User: Which surface of the peptide methionine sulfoxide reductase MsrB does this 83-residue minibinder cover?

Target: MDAGKGEYQIAKSDEEWRRELTPEQYGVLRQAGTEQPWTGELLDESRAGVYACAACGAELFRSGTKFDSGCGWPSFYESVRPEAVELLEDTRLGITRTEVRCANCGSHLGHVFPDGFRTPTGDRYCMNSISLDFQPEDE

Starting binder: GGYLLSLDYIMSQFREQLDHVLKIIKENPDAYENDFDYNLHNLHRMYVAKAIRNGIPEYKLYKLERIAEKYERLFREVFDAKR

Predicted complex (target, then binder):
Amino acid sequence: MDAGKGEYQIAKSDEEWRRELTPEQYGVLRQAGTEQPWTGELLDESRAGVYACAACGAELFRSGTKFDSGCGWPSFYESVRPEAVELLEDTRLGITRTEVRCANCGSHLGHVFPDGFRTPTGDRYCMNSISLDFQPEDE
Amino acid sequence: GGYLLSLDYIMSQFREQLDHVLKIIKENPDAYENDFDYNLHNLHRMYVAKAIRNGIPEYKLYKLERIAEKYERLFREVFDAKR
């Protein structure tokens, strides 16, 4: 995983990340892997609350921006703030995509696509469920 | 603005992109199946949105789905052959 800004508020060694994250979390958040479609525990999450970075706890998305895109991963049309995420060009796998990273720690979250028809922003943030930690509003 | 693209043209663009991805899978011995499933699903959504923006009625969008289903089988066959 590369091409990020290189300076994050939360900076840990690979060894520290491996101790704090499950192997599955590490593979996605730190190695830019992709979770299997339709398996993420947050795919059908519908409660009011906030989705935070599973690596560092920074708030990333509000439940009010979550929508059902039918694609097998949680989808949002807007982050909590523009600076909550870092956007990078990704040409790795045969198309040009926009990678989304947590701006606080640099962890890989997924990609954003300009195909969010019928959303207020026109965007679809297609996020790995394992990259997010859901914090319900009333609990 | 501008002119509208036909469904046939949009379908041909979708196939061309998927053929390119399929070539990458075949040429990369360490290709990771979840990454390419992710690419397939997201390309499908992008081309559906493109069709909608070009005025293609929803009842015709199944033609893009059929392309996606064909390539899902092709991707799986290539990954199965690597095992």
């Amino acid at each position: 995983m590369d091409a990020g800004k290189g300076e994050y508020q939360i900076a840990k060694s690979d060894e520290e990340w491996r101790r704090e994250l499950t192997p599955e979390q590490y593979g996605v958040l730190r190695q830019a892997g992709t979770e299997q479609p339709w398996t993420g525990e947050l795919l059908d999450e519908s409660r009011a609350g906030v989705y935070a970075c599973a690596a560092c706890g920074a708030e990333l998305f509000r439940s009010g921006t979550k929508f059902d895109s039918g694609c097998g991963w949680p989808s949002f049309y807007e982050s909590v703030r523009p600076e909550a995420v870092e956007l990078l060009e990704d040409t790795r796998l045969g198309i040009t995509r926009t990678e989304v990273r947590c701006a606080n720690c640099g962890s890989h979250l997924g990609h954003v696509f300009p195909d969010g028809f019928r959303t207020p922003t026109g965007d679809r943030y297609c996020m790995n469920s394992i990259s997010l930690d859901f914090q319900p509003e009333d609990e | 603005g501008g002119y509208l693209l036909s469904l046939d043209y949009i379908m041909s663009q979708f196939r061309e992109q998927l053929d390119h991805v399929l070539k990458i899978i075949k040429e990369n011995p360490d290709a990771y199946e979840n990454d390419f499933d992710y690419n397939l699903h997201n390309l499908h959504r992008m081309y559906v949105a493109k069709a909608i923006r070009n005025g293609i009625p929803e009842y015709k969008l199944y033609k893009l789905e059929r392309i996606a289903e064909k390539y899902e089988r092709l991707f799986r066959e290539v990954f199965d052959a690597k095992r």

Model: It covers a patch of target strands bearing R97, H111, F113, R124 and C126, along with the surrounding loops, which include T34 to P37, S69 to W73, R92 to I95 and P114 to F117. The binder's second helix lies across this surface, and its first helix meets the target loop around G94. The structures are computed, and every effect on binding described here comes from a calculation on the interface rather than from an experiment.

User: Does H41F strengthen binding to the target?

Model: Yes, it is predicted to strengthen binding. On the binder's second helix, histidine rests against target W73, whereas phenylalanine lies against G70 and C71, where a nonpolar ring may fit better. Binder R45 and R53 also gain hydrogen bonds to the target backbone, at D115 and P114 respectively. This variant becomes the baseline, the design on which further changes are made.

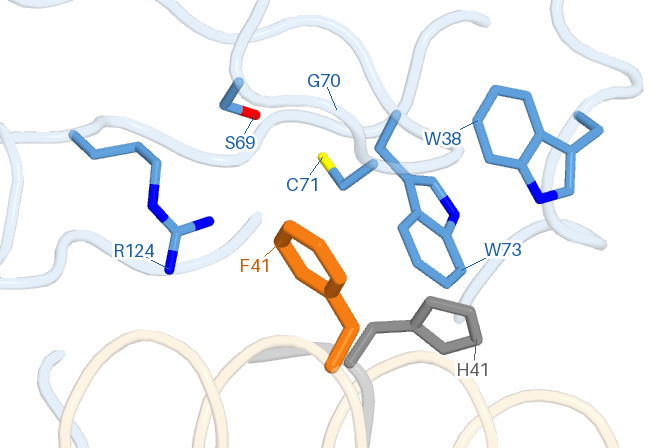
H41F is shown near target G70, C71 and W73, with the old side chain gray, the new one orange and the target's residues blue. Here and below, any dashes link polar atoms that lie close in one sampled model; some don't hold up in repeat predictions, and the text doesn't count them.

User: Would N39T with R45H tighten or loosen the grip?

Model: Tighten it, by the prediction, so both are kept. Binder T39 preserves the hydrogen bond to target R97 and sits against L93. Binder R45 has a salt bridge to target D115 but lies close to the positive R124, while histidine hydrogen-bonds to both. Relief of that repulsion is a plausible reason, although this trial cannot divide the credit between the changes.

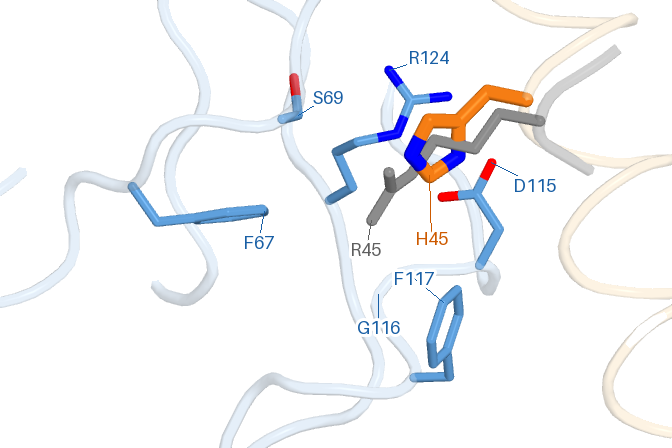
R45H is shown with target S69, D115 and R124.

User: Is the variant with D37W, Y38H and N42F worse at binding than the baseline?

Model: Yes, it is predicted to be far worse, and the baseline stays. Binder Y38 nestles among target T34, W73, H111 and C126, hydrogen-bonding to the backbone of the last two. Histidine loses those bonds and bonds to target R97 instead. Binder F42 gives up asparagine's hydrogen bond to target R124, while W37 still touches target P37. The lost polar contacts may explain the drop, but no change is isolated.

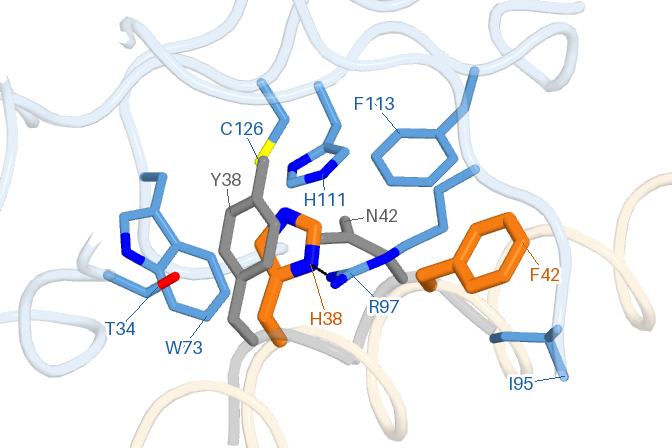
Y38H and N42F appear among target W73, R97, H111, F113 and C126.

User: Does I24T with Y38R leave binding unchanged?

Model: No, computed binding falls sharply, and neither is kept. The variant cannot be placed reliably on the target, so its contacts are unknown. In the baseline, I24 on the binder's first helix leans on target L93, and binder Y38 fills its pocket. Shrinking the former or putting a charge at the latter could each be costly.

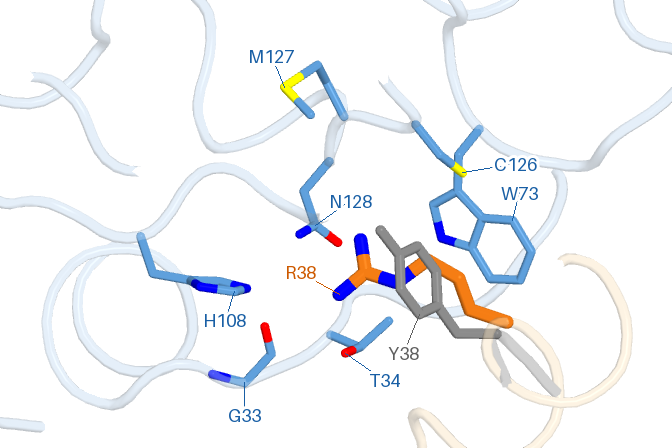
Y38R is overlaid on the earlier design's pose, near target T34, W73 and C126.

User: Does Y32D make binding stronger?

Model: Yes, modelled binding is stronger, and D32 joins the baseline. In this binder loop, tyrosine contacts target L93, whereas aspartate only grazes G33 and T34. The benefit may be indirect: binder D35 gains a salt bridge to target R97, binder F36 meets target L93, and binder F41 trades target G70 and C71 for P37.

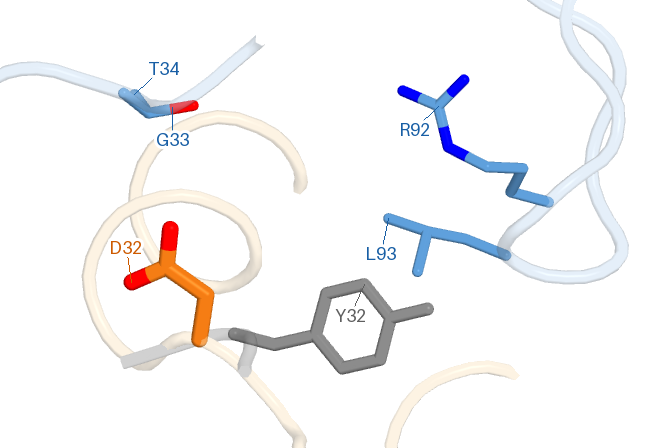
Y32D is shown beside target G33, T34, R92 and L93.

User: Would A49M tighten or loosen the hold on the target?

Model: Neither, according to the prediction. Alanine, late in the binder's second helix, already touches target D115 and F117, and the longer methionine finds no new partner. Binder R53 also loses its hydrogen bond to the backbone of target P114. The baseline keeps A49.

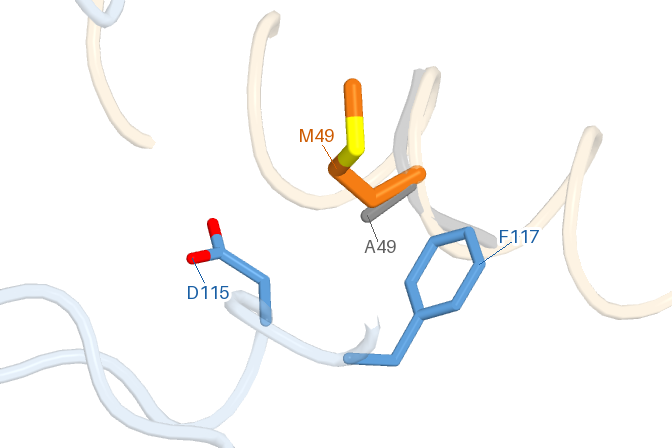
A49M is shown with target D115 and F117.

User: Does the L43G variant bind less well than the baseline?

Model: Yes, its predicted binding is far weaker, with no dependable bound arrangement. Binder L43 makes a hydrophobic contact with target I95. Glycine removes the side chain and tends to destabilize helices, so the cause could be lost packing, a less stable second helix, or both. L43 stays.

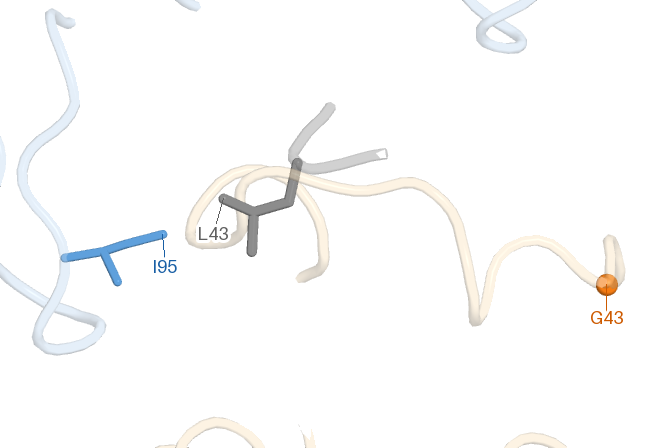
L43G is overlaid on the earlier design's pose, next to target I95.

User: Does H20I leave binding as it is?

Model: No, predicted binding goes up. Histidine on the binder's first helix only brushes target L93, G94 and I95, while isoleucine settles against G94 and I95. A branched hydrocarbon probably suits this nonpolar stretch of loop better than a polar ring does. I20 is carried forward.

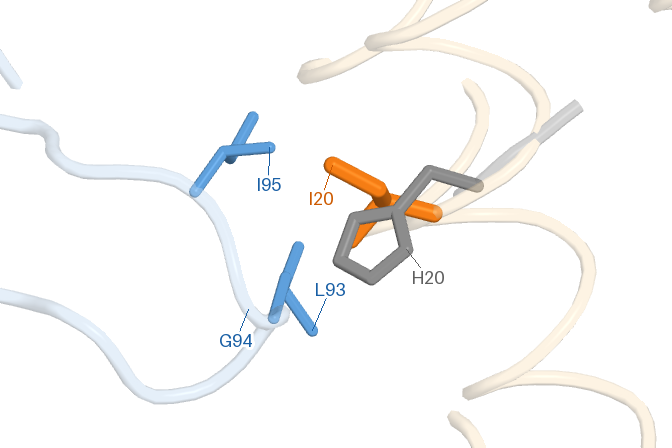
H20I appears alongside target L93, G94 and I95.

User: Does Y38S strengthen binding?

Model: No, computed binding gets much weaker, so Y38 remains. Serine touches only target W73, losing tyrosine's contacts with T34, H111 and C126, including the backbone hydrogen bonds. Both side chains carry a hydroxyl, but serine seems too short to deliver it to the target's strands.

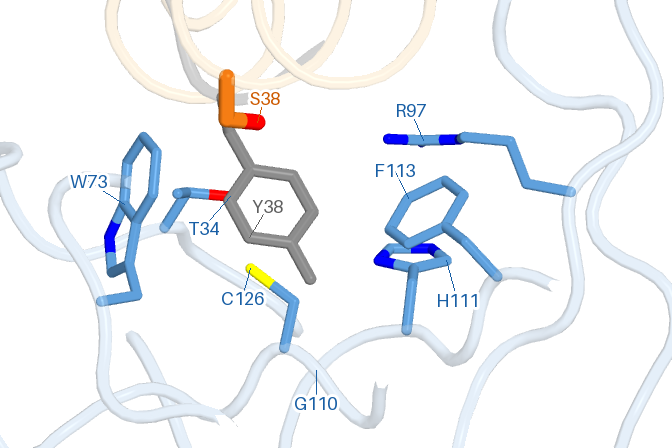
Y38S is shown among target T34, W73, H111 and C126.

User: Would Y38Q tighten or loosen the grip?

Model: Loosen it greatly, in the model, and it is dropped. Glutamine reaches target T34 and W73 but makes no hydrogen bond to the backbone of H111 or C126. Binder D35 also loses its bond to target T34. A longer polar side chain apparently cannot stand in for a rigid ring tipped with a hydroxyl.

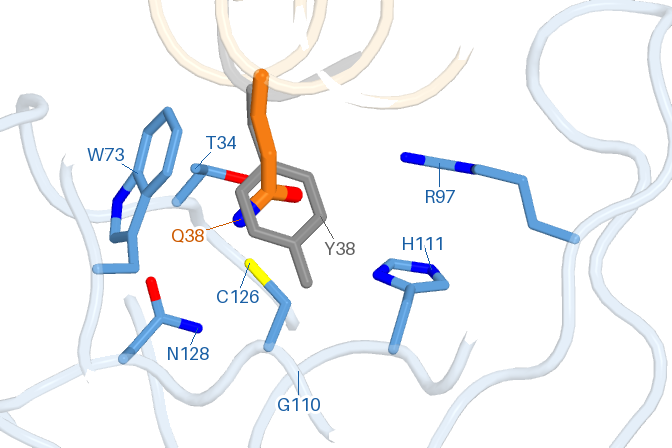
Y38Q is drawn with target T34, W73, H111 and C126.

User: Is the F41Y variant worse at binding than the baseline?

Model: No, they are predicted to be comparable. Either ring lies against target P37 and W73, and the added hydroxyl picks up no hydrogen bond to the target, suggesting that the ring does the work. The baseline retains F41.

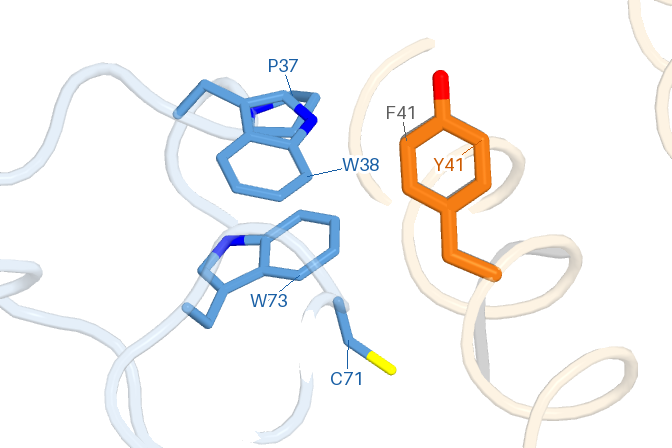
F41Y is shown near target P37, C71 and W73.

User: Does D35H with R53K leave binding unchanged?

Model: No, binding is expected to go down, so neither is adopted. Binder H35 touches target L93 but lacks aspartate's salt bridge to R97 and hydrogen bond to T34. Binder K53 loses arginine's bond to the backbone of target P114 and finds no lasting partner. Binder I20 and V21 also lose contact with target I95. Either change could be responsible.

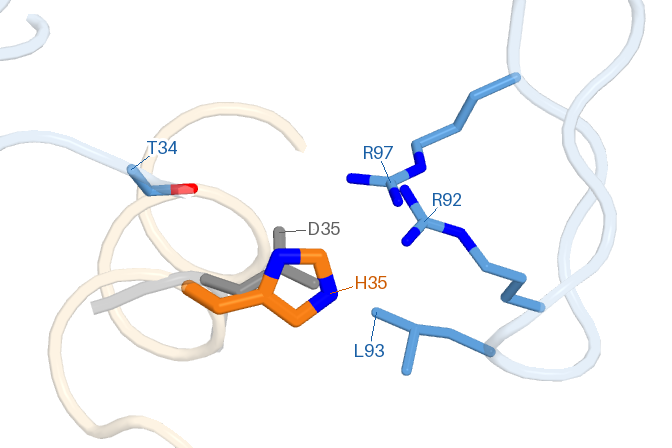
D35H appears with target T34, R92, L93 and R97.

User: Does D37L strengthen binding to the target?

Model: No, modelled binding stays about the same. Aspartate and leucine alike only skim target P37 and W73, so this binder position seems too peripheral for a hydrophobic side chain to help. D37 stays.

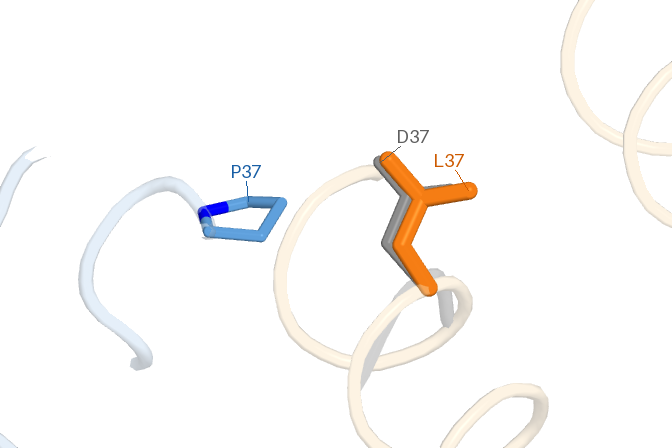
D37L is shown beside target P37.

User: Would I20E, N34K and Y38W together tighten or loosen the grip?

Model: Loosen it severely, the prediction says, and all are discarded. No trustworthy placement emerges, so only the old contacts offer clues. Binder I20 covers target G94 and I95, binder N34 hydrogen-bonds to the backbone of target T34, and binder Y38 bonds to the strands. New charges may disturb the first two sites, and tryptophan is bulkier than tyrosine and lacks its hydroxyl, but their shares are unknown.

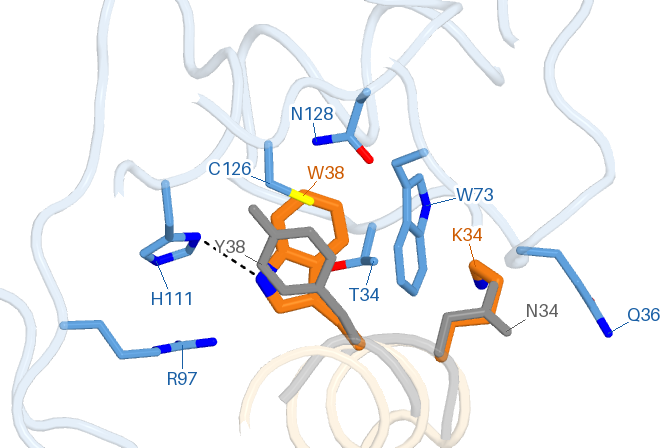
Y38W and N34K are shown with target T34, Q36, W73, H111 and C126.

User: Is the variant with F36V, F41Y and M46S a weaker binder than the baseline?

Model: No, it is predicted to bind better, and all three are carried forward. Binder V36 still meets target L93, and binder Y41 still meets target P37 and W73. Binder S46 gives up methionine's contact with target F113 and hydrogen-bonds to D115, which methionine does through its backbone. Binder H45 gains a bond to the backbone of target S69. Since F41Y alone makes little difference, the gain probably involves the other changes or the combination.

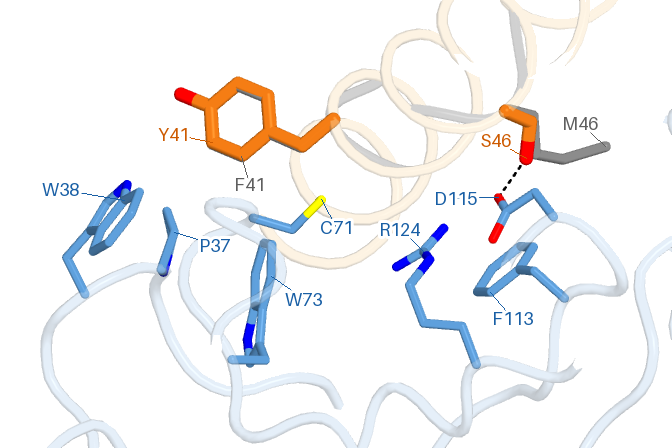
F41Y and M46S appear with target P37, W73, F113 and D115.

User: Do D35Y, Y41I and N42M leave binding unchanged?

Model: No, computed binding drops steeply, and the baseline stands. Binder Y35 hydrogen-bonds to target D90, R97 and H111 but forfeits aspartate's salt bridges to R92 and R97. Binder M42 loses the hydrogen bond to target R124, while binder I41 keeps target P37 and W73 and adds C71. The new contacts seem not to repay the lost ones, though no single change can be blamed.

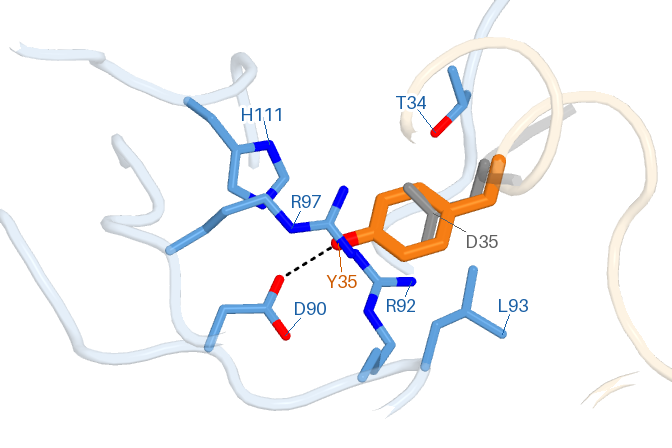
D35Y is shown among target D90, R92, R97 and H111.

User: Does N42E make binding stronger?

Model: No, predicted binding gets weaker, so N42 is retained. Glutamate keeps asparagine's contacts with target F113 and C126 and replaces the hydrogen bond to R124 with a salt bridge. That looks favorable, so the contacts do not explain the result. One possibility is the cost of partly burying a charge.

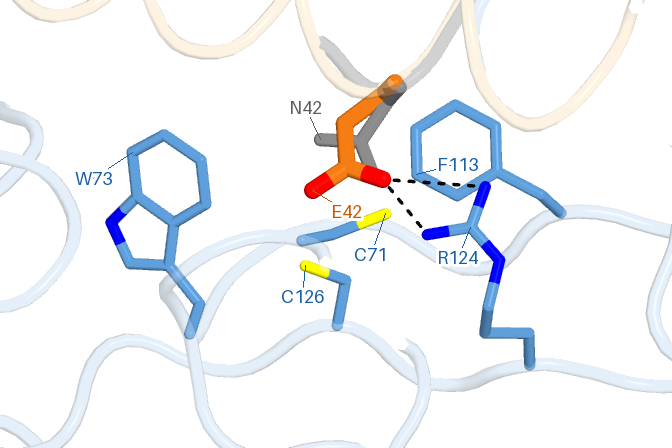
N42E is drawn with target F113, R124 and C126.

User: Would H45N tighten or loosen the hold?

Model: Likely neither, as the predictions are similar. Binder H45 hydrogen-bonds to target D115, R124 and the backbone of S69, whereas asparagine simply rests against R124. A new bond from the backbone of binder N42 to target R124 may partly compensate. The baseline keeps H45.

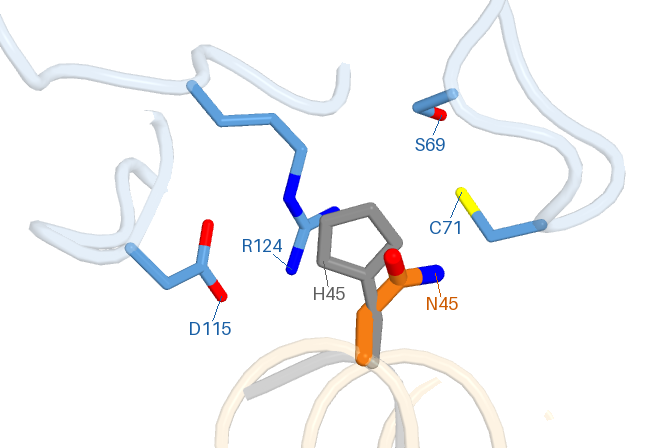
H45N is shown near target S69, C71, D115 and R124.

User: Which design ranks best overall?

Model: The one carrying H20I, Y32D, F36V, N39T, H41Y (by way of phenylalanine), R45H and M46S. It is predicted to bind far better than the start, and its interface is modelled with confidence.

Its sequence: GGYLLSLDYIMSQFREQLDIVLKIIKENPDADENDVDYTLYNLHHSYVAKAIRNGIPEYKLYKLERIAEKYERLFREVFDAKR

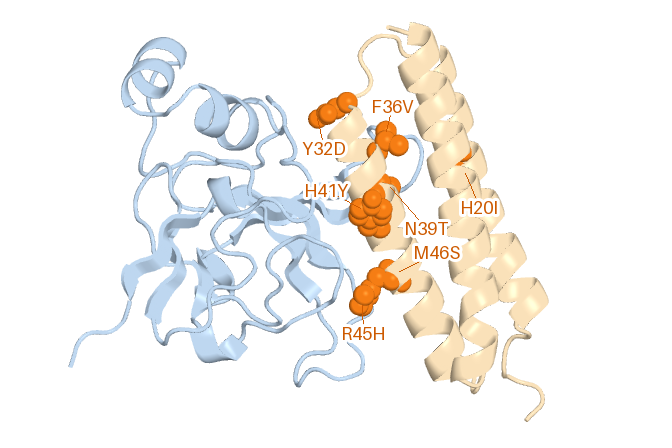
The whole final complex shows the target in pale blue and the binder in pale orange, with side chains that differ from the start as orange spheres.

User: What does this target want from a binder?

Model: The predictions most clearly favor tyrosine at binder position 38, with its ring against target T34 and W73 and its hydroxyl reaching the backbone of H111 and C126. They also favor nonpolar side chains along the target's L93 to I95 loop, notably binder I20 and L43, with I24 and V36 alongside. An aromatic ring at binder position 41, phenylalanine or tyrosine, suits target P37 and W73.

Among the polar contacts, the favored design sets binder D35 against target R92 and R97, although D35 is only ever replaced along with other residues. Around target D115 and R124, it uses neutral hydrogen-bonding side chains: asparagine at binder position 42, histidine at 45, where asparagine does about as well, and serine at 46. Binder positions 37 and 49 tolerate leucine and methionine, respectively, without benefit.

The predictions argue against replacing binder Y38, putting glycine at 43 or placing glutamate at 42, even when it forms a salt bridge. More tentatively, they disfavor giving up the negative charge at binder position 35 or bringing a positive one close to target R124.